Q: Which surface of the target does this nanobody cover? The target is a DUF2795 domain-containing protein from an Armatimonadota bacterium.

Target sequence: MPEIDDLIVRVATFAEMFDYPSSKQDLLQMANEQQFPDDILNLLEELPNIHYTLETEVVEAIMEVISERAQA

Starting nanobody: QVQLQESGGGLVQAGGSLRLSCAKSGRGVVIYEIGWFRQAPGKEREFVAAIKLAVGRTNYADSVKGRFTILRDKGMNTAYLQMNSLEPEDTAVYYCAAISVKGIREGAYGFWGQGTQVTVSS

Predicted starting complex, target first:
């Protein structure tokens, strides 16, 4: 459980580094250009394909991905 | 910007049940954990139950274990407190509170609702 908490905190930190608004594709491009860690990149690939207007939308979407993984 | 609102309080006979809701509104903060606290007249506020929204891990005060269940809704915006086998000693104002994602490492409940009254008659 501490590793999940750390992952969530790290996701929140990385989400602040993006320019908004942005599409999923643009977020992935920025993350790759800035050499985000592979575990963060893996989560970002699972984001819904929508436009994101601020970092909390990215964090909320990622928490849903984490929740869905925990249920599987 | 972010508000928590409790609902579902009221008057119930001993042995009865109530379900409280805690709804988040507003943007700009992601909630990591929702907790329920209660305060009876003349007493200090005490912890009741908490849930981590992403993974669903729960924690309960000893005084409510087996009687109360904290639940979450999909979408990370709402938690519920199902209260069964209510006793007069459960009479209190119940507050929901939240730890934001940015507050995980500090572990402090930084957002509080205004409270909802629960009264259990004998």

A: It covers a mostly helical face, roughly Ile4 to Glu16 and Thr53 to Ala70, mixing hydrophobic and acidic side chains. Numbering runs sequentially along each chain, without an antibody scheme. Every structure and binding outcome here is predicted, not measured.

Q: What does the binder change p.Gly28Thr do in CDR1, where glycine grazes the target's Thr56?

A: The candidate is slightly or plainly ahead: the model supports only saying that it is more likely to bind, and it becomes the baseline. Thr28 still only grazes Thr56, but the binder's Arg27 gains a backbone hydrogen bond there. Threonine may steady the loop.

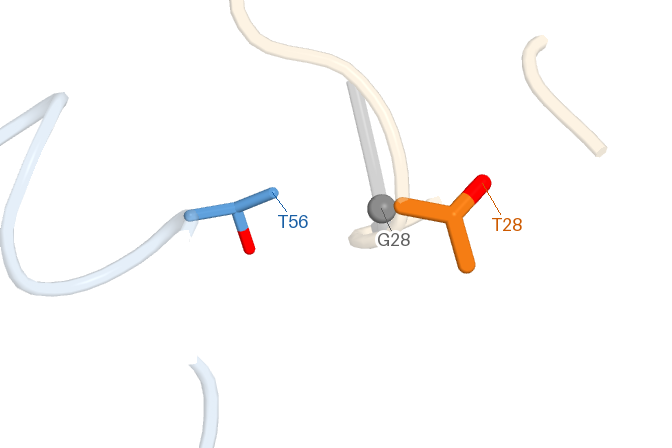
The p.Gly28Thr change beside Thr56, with the old residue gray, the new one orange and target residues blue. Each close-up shows one of several predicted models, with close polar atoms joined by dashes; a bond that most other predictions lack is treated as absent in the text.

Q: And p.Arg27His? This arginine hydrogen-bonds to the target's Thr53, forms a salt bridge with Glu57 and makes that backbone bond.

A: By the model, it is less likely to bind. Only the backbone bond remains, and the binder's Gly75 loses its backbone bond to the target's Glu64. Histidine, shorter and mostly neutral, probably cannot replace arginine's reach and charge.

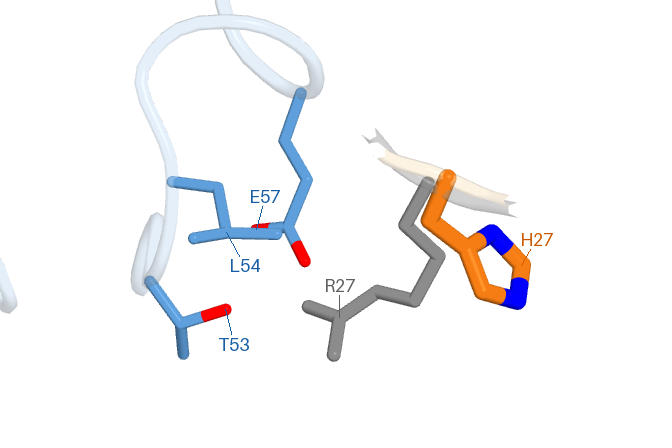
The p.Arg27His change with target Thr53, Leu54 and Glu57.

Q: What about p.Thr28Ile/p.Ala54Arg/p.Val101Tyr? Thr28 grazes the target's Thr56, Ala54 in CDR2 bonds through its backbone to Ser67, and Val101 in CDR3 rests against Ile8 and Val59.

A: This candidate is far less likely to bind, and the model cannot place it reliably. Larger side chains may crowd the interface, but no single change can be blamed.

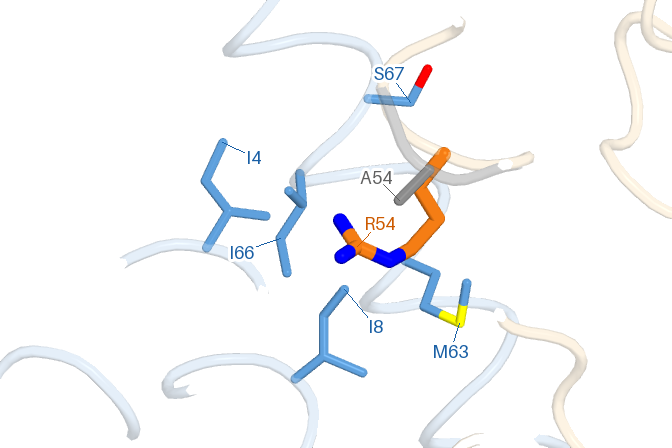
The p.Ala54Arg change, laid onto the baseline's pose, near target Ile8, Met63 and Ser67.

Q: How does p.Arg27Lys/p.Val29Ala/p.Val101Ala fare? Arg27 bonds to the target's Thr53, Thr56 and Glu57, Val29 brushes Thr56 and Glu60, and Val101 meets Ile8 and Val59.

A: The model finds it far less likely to bind. Lys27 keeps only the backbone bond despite its charge, Ala29 brushes Thr56, and Ala101 hardly reaches its hydrophobic partners. Polar and packing losses probably add up.

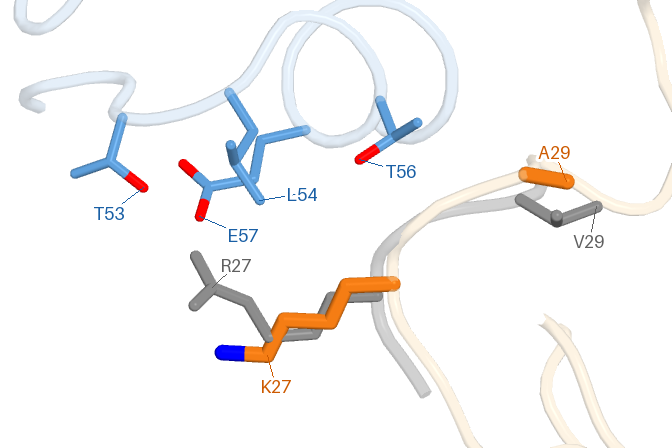
The p.Arg27Lys and p.Val29Ala changes with target Thr53, Thr56 and Glu57.

Q: And p.Arg27His/p.Val30Asp/p.Arg105Trp? Arg27 has those same bonds, Val30 sits against the target's Thr56, Val59 and Glu60, and Arg105 skims Met1 and Val9.

A: Binding is far less likely, by the model, and no dependable pose emerges. Histidine already hurts alone, and Asp30 would put negative charge beside Glu60, though its share is uncertain.

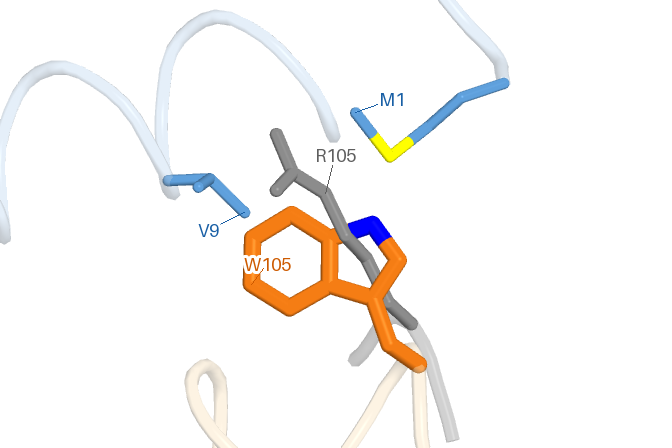
The p.Arg105Trp change, laid onto the baseline's pose, with target Met1 and Val9.

Q: What about p.Val55Ile in CDR2, where valine leans on the target's Ile4?

A: It is about as likely to bind, by the model, so the baseline stays. Isoleucine keeps the same partner, and its extra carbon apparently adds little.

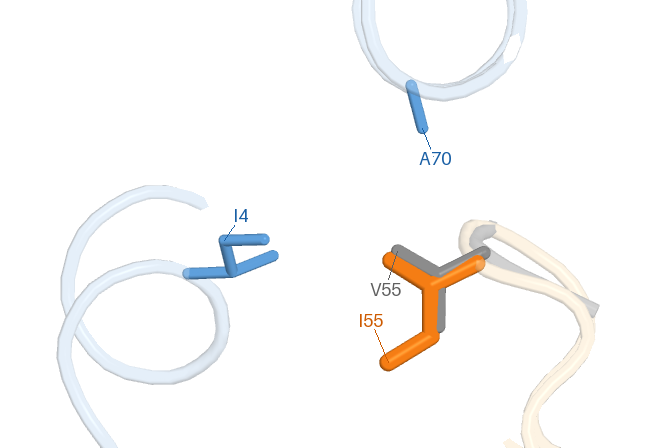
The p.Val55Ile change with target Ile4 and Ala70.

Q: What does p.Arg27Ser do to the arginine linking the target's Thr53, Thr56 and Glu57?

A: It leaves the candidate less likely to bind, by the model. Serine keeps the Thr56 backbone bond but seems too short for the others. The binder's Val101 also loses its packing with Val59.

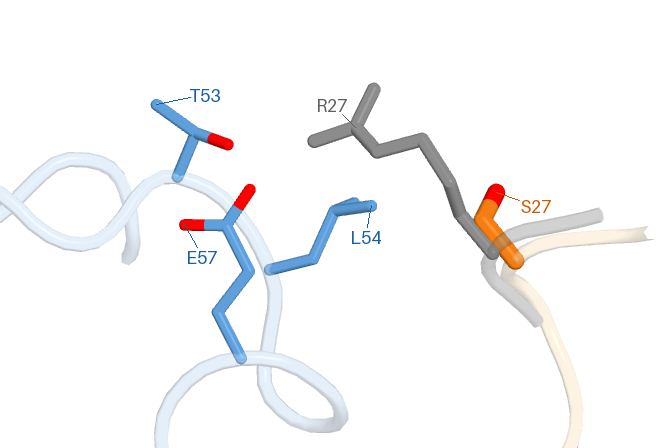
The p.Arg27Ser change with target Thr53, Leu54 and Glu57.

Q: And p.Thr28Ser/p.Tyr32Gly/p.Ile104Thr? Thr28 grazes the target's Thr56, Tyr32 hydrogen-bonds to Asp5 and covers it and Ile8, and Ile104 lies over Asp5, Ile8 and Val9.

A: The model rates it far less likely to bind. Gly32 merely brushes Met63, and Thr104 retains only Asp5. A new salt bridge from the binder's Lys52 to Asp5 apparently cannot offset the lost hydrophobic cover.

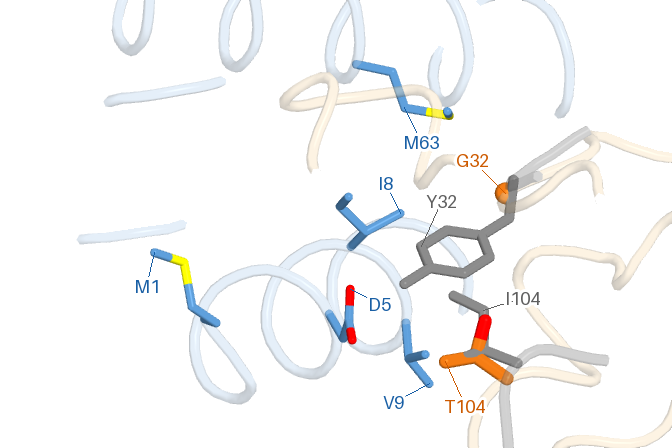
The p.Ile104Thr and p.Tyr32Gly changes with target Asp5, Ile8, Val9 and Met63.

Q: How does p.Arg27Gln fare at the position bonded to the target's Thr53, Thr56 and Glu57?

A: By the model, this candidate is less likely to bind. Glutamine, though long and polar, keeps only the backbone bond, suggesting that arginine's charged, branched tip matters.

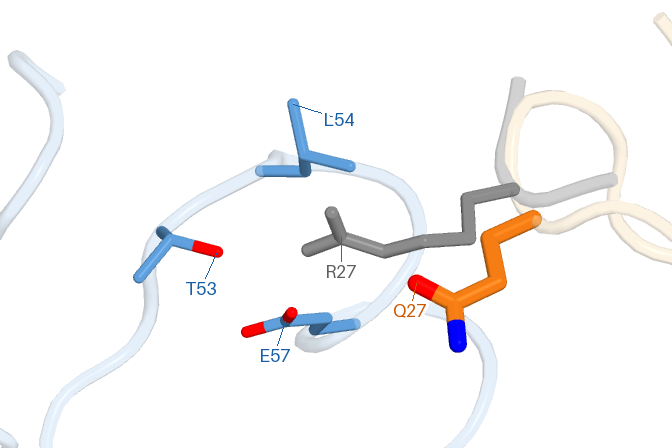
The p.Arg27Gln change with target Thr53, Leu54 and Glu57.

Q: What about p.Val101Phe, replacing the valine against the target's Ile8 and Val59?

A: It is far less likely to bind, by the model, which settles on no trustworthy arrangement. An aromatic ring probably overfills this spot, which could also explain the Tyr101 candidate.

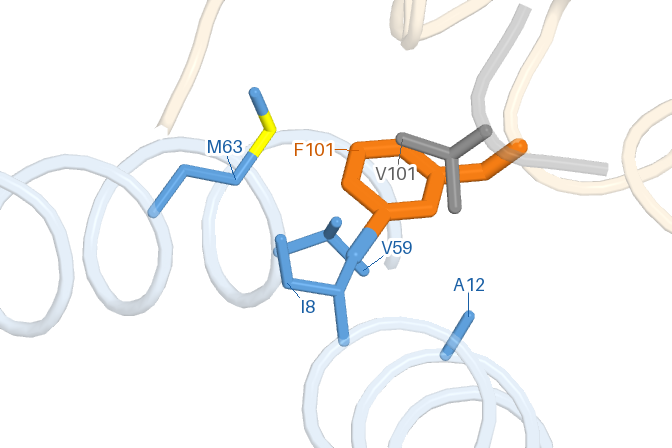
The p.Val101Phe change with target Ile8, Ala12, Val59 and Met63.

Q: And p.Val29Asp, where valine lightly touches the target's Thr56 and Glu60?

A: The model makes binding less likely. Asp29 brushes only Thr56, and the binder's Gly75 loses its bond to Glu64. The acidic surface may repel the added charge.

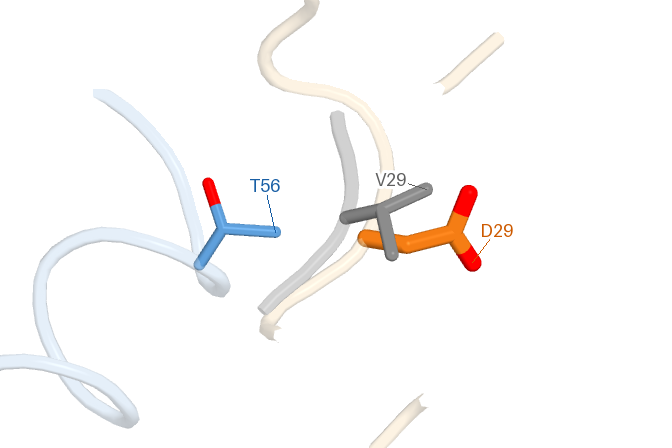
The p.Val29Asp change beside target Thr56.

Q: What does p.Ala54Val do, where alanine has a backbone bond to the target's Ser67?

A: This candidate is more likely to bind, by the model, and becomes the baseline. Val54 keeps the bond and nestles against Ile8, Met63, Ile66 and Ser67, while the binder's Val30 gains Met63. Filling this hydrophobic hollow apparently outweighs contacts lost by the binder's Val55, Arg72 and Val101.

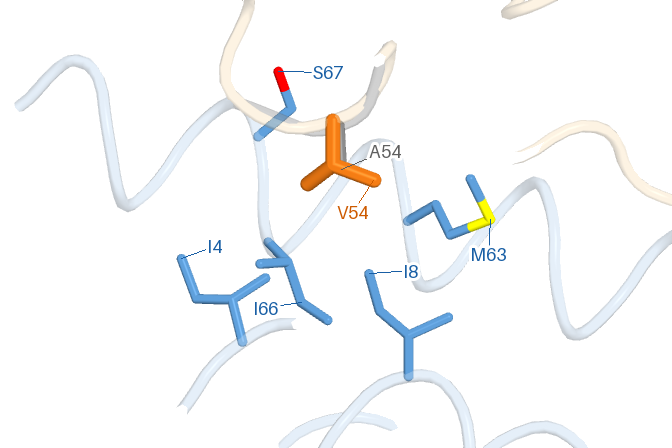
The p.Ala54Val change among target Ile8, Met63, Ile66 and Ser67.

Q: And p.Ile104Pro, replacing the isoleucine over the target's Asp5, Ile8 and Val9?

A: By the model, it is far less likely to bind. Proline makes no lasting contact, and the binder's Arg27 and Tyr32 lose their hydrogen bonds to Thr53 and Asp5. Proline probably distorts CDR3 besides removing packing.

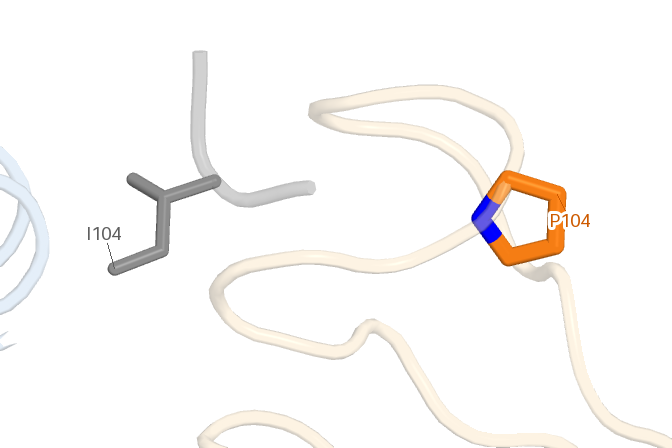
The p.Ile104Pro change, with the old binder laid onto the new pose and no target residue close enough to draw.

Q: What about p.Arg27Gly/p.Tyr32Phe/p.Arg105Lys? Arg27 now touches the target's Leu54 besides its usual partners, Tyr32 bonds to Asp5 and covers Ile8, and Arg105 forms a salt bridge with Asp6.

A: The model judges it far less likely to bind. Gly27 disengages, Phe32 packs without the hydrogen bond, and Lys105 only skims Val9. The binder's Ile104 also slips off Asp5 and Ile8. These losses probably act together.

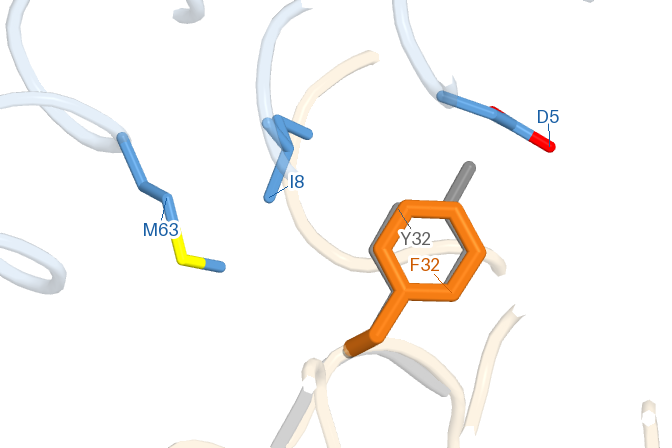
The p.Tyr32Phe change with target Asp5, Ile8 and Met63.

Q: How does p.Val55Ile fare on this baseline, where valine only grazes the target's Ile4 and Ala70?

A: The model sees no real difference in how likely it is to bind. Isoleucine sits more firmly against Ile4, but the baseline stays.

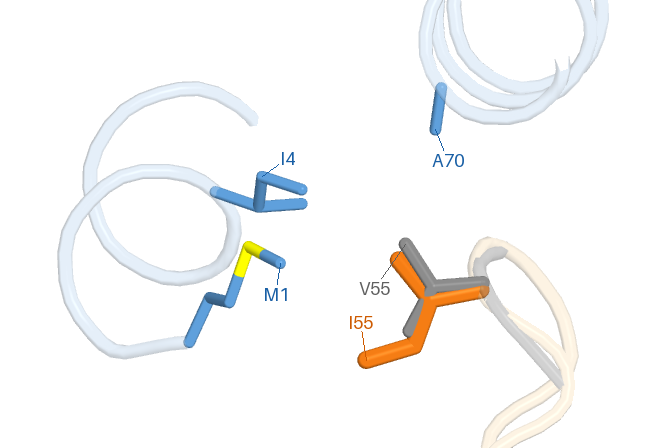
The p.Val55Ile change with target Met1, Ile4 and Ala70.

Q: And p.Ile34Tyr/p.Val55Ile/p.Arg57Pro? Val55 grazes the target's Ile4 and Ala70, while Ile34 and Arg57 make no persistent contact.

A: Together they are more likely to bind, by the model, and form the new baseline. Ile55 packs against both partners, while Tyr34 and Pro57 stay off the target. In the binder's framework, Met76 gains Glu60, but Lys24 and Gly75 lose bonds to Glu60 and Glu64. Since Ile55 alone makes no difference, the others may help by shaping the loops; the contacts cannot settle it.

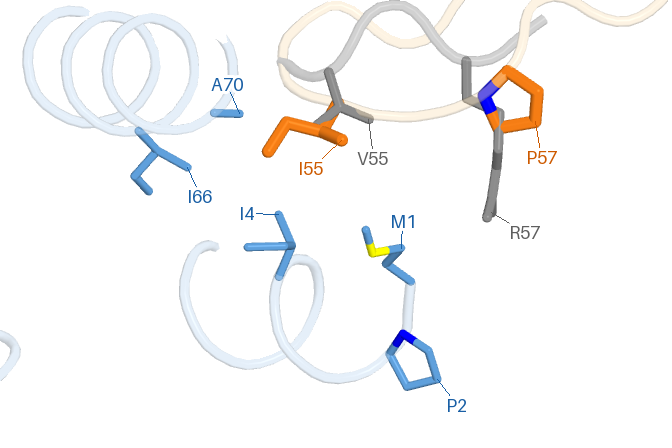
The p.Val55Ile and p.Arg57Pro changes with target Met1, Ile4, Ile66 and Ala70.

Q: What does p.Leu53Gln do, where the binder's leucine brushes the target's Ser67?

A: Binding becomes less likely, by the model. Gln53 skims Met63 and Ser67, and the neighbouring Val54 loses its backbone bond to Ser67. Leucine may help position CDR2.

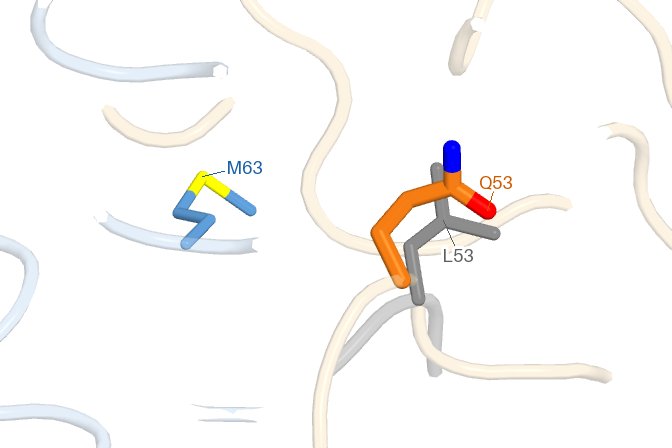
The p.Leu53Gln change beside target Met63.

Q: And p.Gly110Asp, at a CDR3 position with no regular target contact?

A: It is about equally likely to bind, by the model, and is not kept. Aspartate also stays clear of the target, probably why its charge is tolerated.

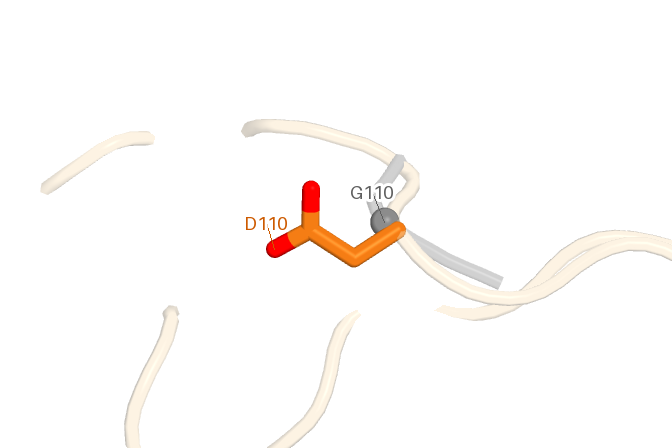
The p.Gly110Asp change, with no target residue close enough to draw.

Q: What about p.Ile31Val/p.Leu53Gln/p.Gly103Arg? Ile31 brushes the target's Met63, Leu53 brushes Ser67, and Gly103 has no consistent partner.

A: The model finds this candidate less likely to bind. Val31 and Gln53 only skim Met63, Arg103 finds no partner, and the binder's Ile55 loses Ile4. Gln53 hurts alone and may explain the result.

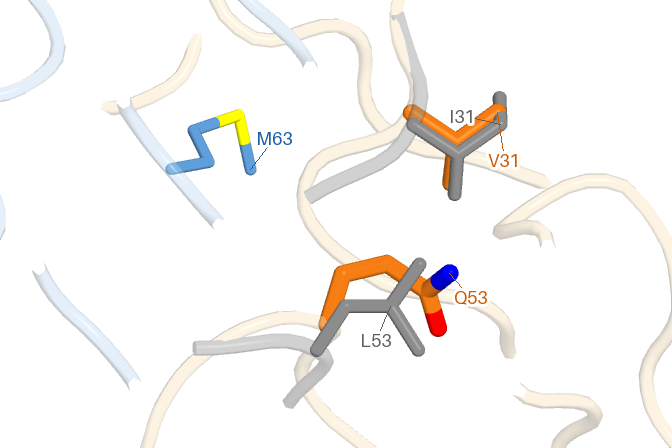
The p.Leu53Gln and p.Ile31Val changes beside target Met63.

Q: Which design is best overall?

A: The one carrying p.Gly28Thr/p.Ile34Tyr/p.Ala54Val/p.Val55Ile/p.Arg57Pro. By the model, it is far more likely to bind than the start, and its interface is predicted with confidence.

Final nanobody: QVQLQESGGGLVQAGGSLRLSCAKSGRTVVIYEYGWFRQAPGKEREFVAAIKLVIGPTNYADSVKGRFTILRDKGMNTAYLQMNSLEPEDTAVYYCAAISVKGIREGAYGFWGQGTQVTVSS

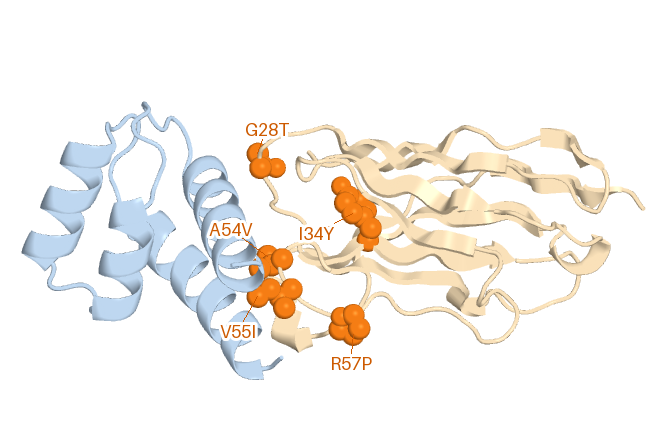
The final complex, with the target pale blue, the binder pale orange and side chains differing from the start as orange spheres.

Q: What does this target want from a binder?

A: The predictions favor a fitted hydrophobic centre with polar edges. The binder's Val30, Val54 and Val101 gather around the target's Met63, Ile104 covers Ile8 and Val9, and Tyr32 covers Ile8 while bonding to Asp5. Ile55 and Met76 extend the packing.

At the edges, they favor arginine at binder position 27 for the target's Thr53 and Glu57, with threonine beside it at 28. The binder's Arg72, Lys102 and Arg105 pair with Glu64, Glu16 and Asp6, though none is changed alone.

They argue against replacing the binder's Arg27, aromatic bulk at 101, proline at 104, glutamine at 53 and acidic side chains at 29 or, less certainly, 30. Shrinking the central side chains also looks costly, although that evidence comes from combined changes.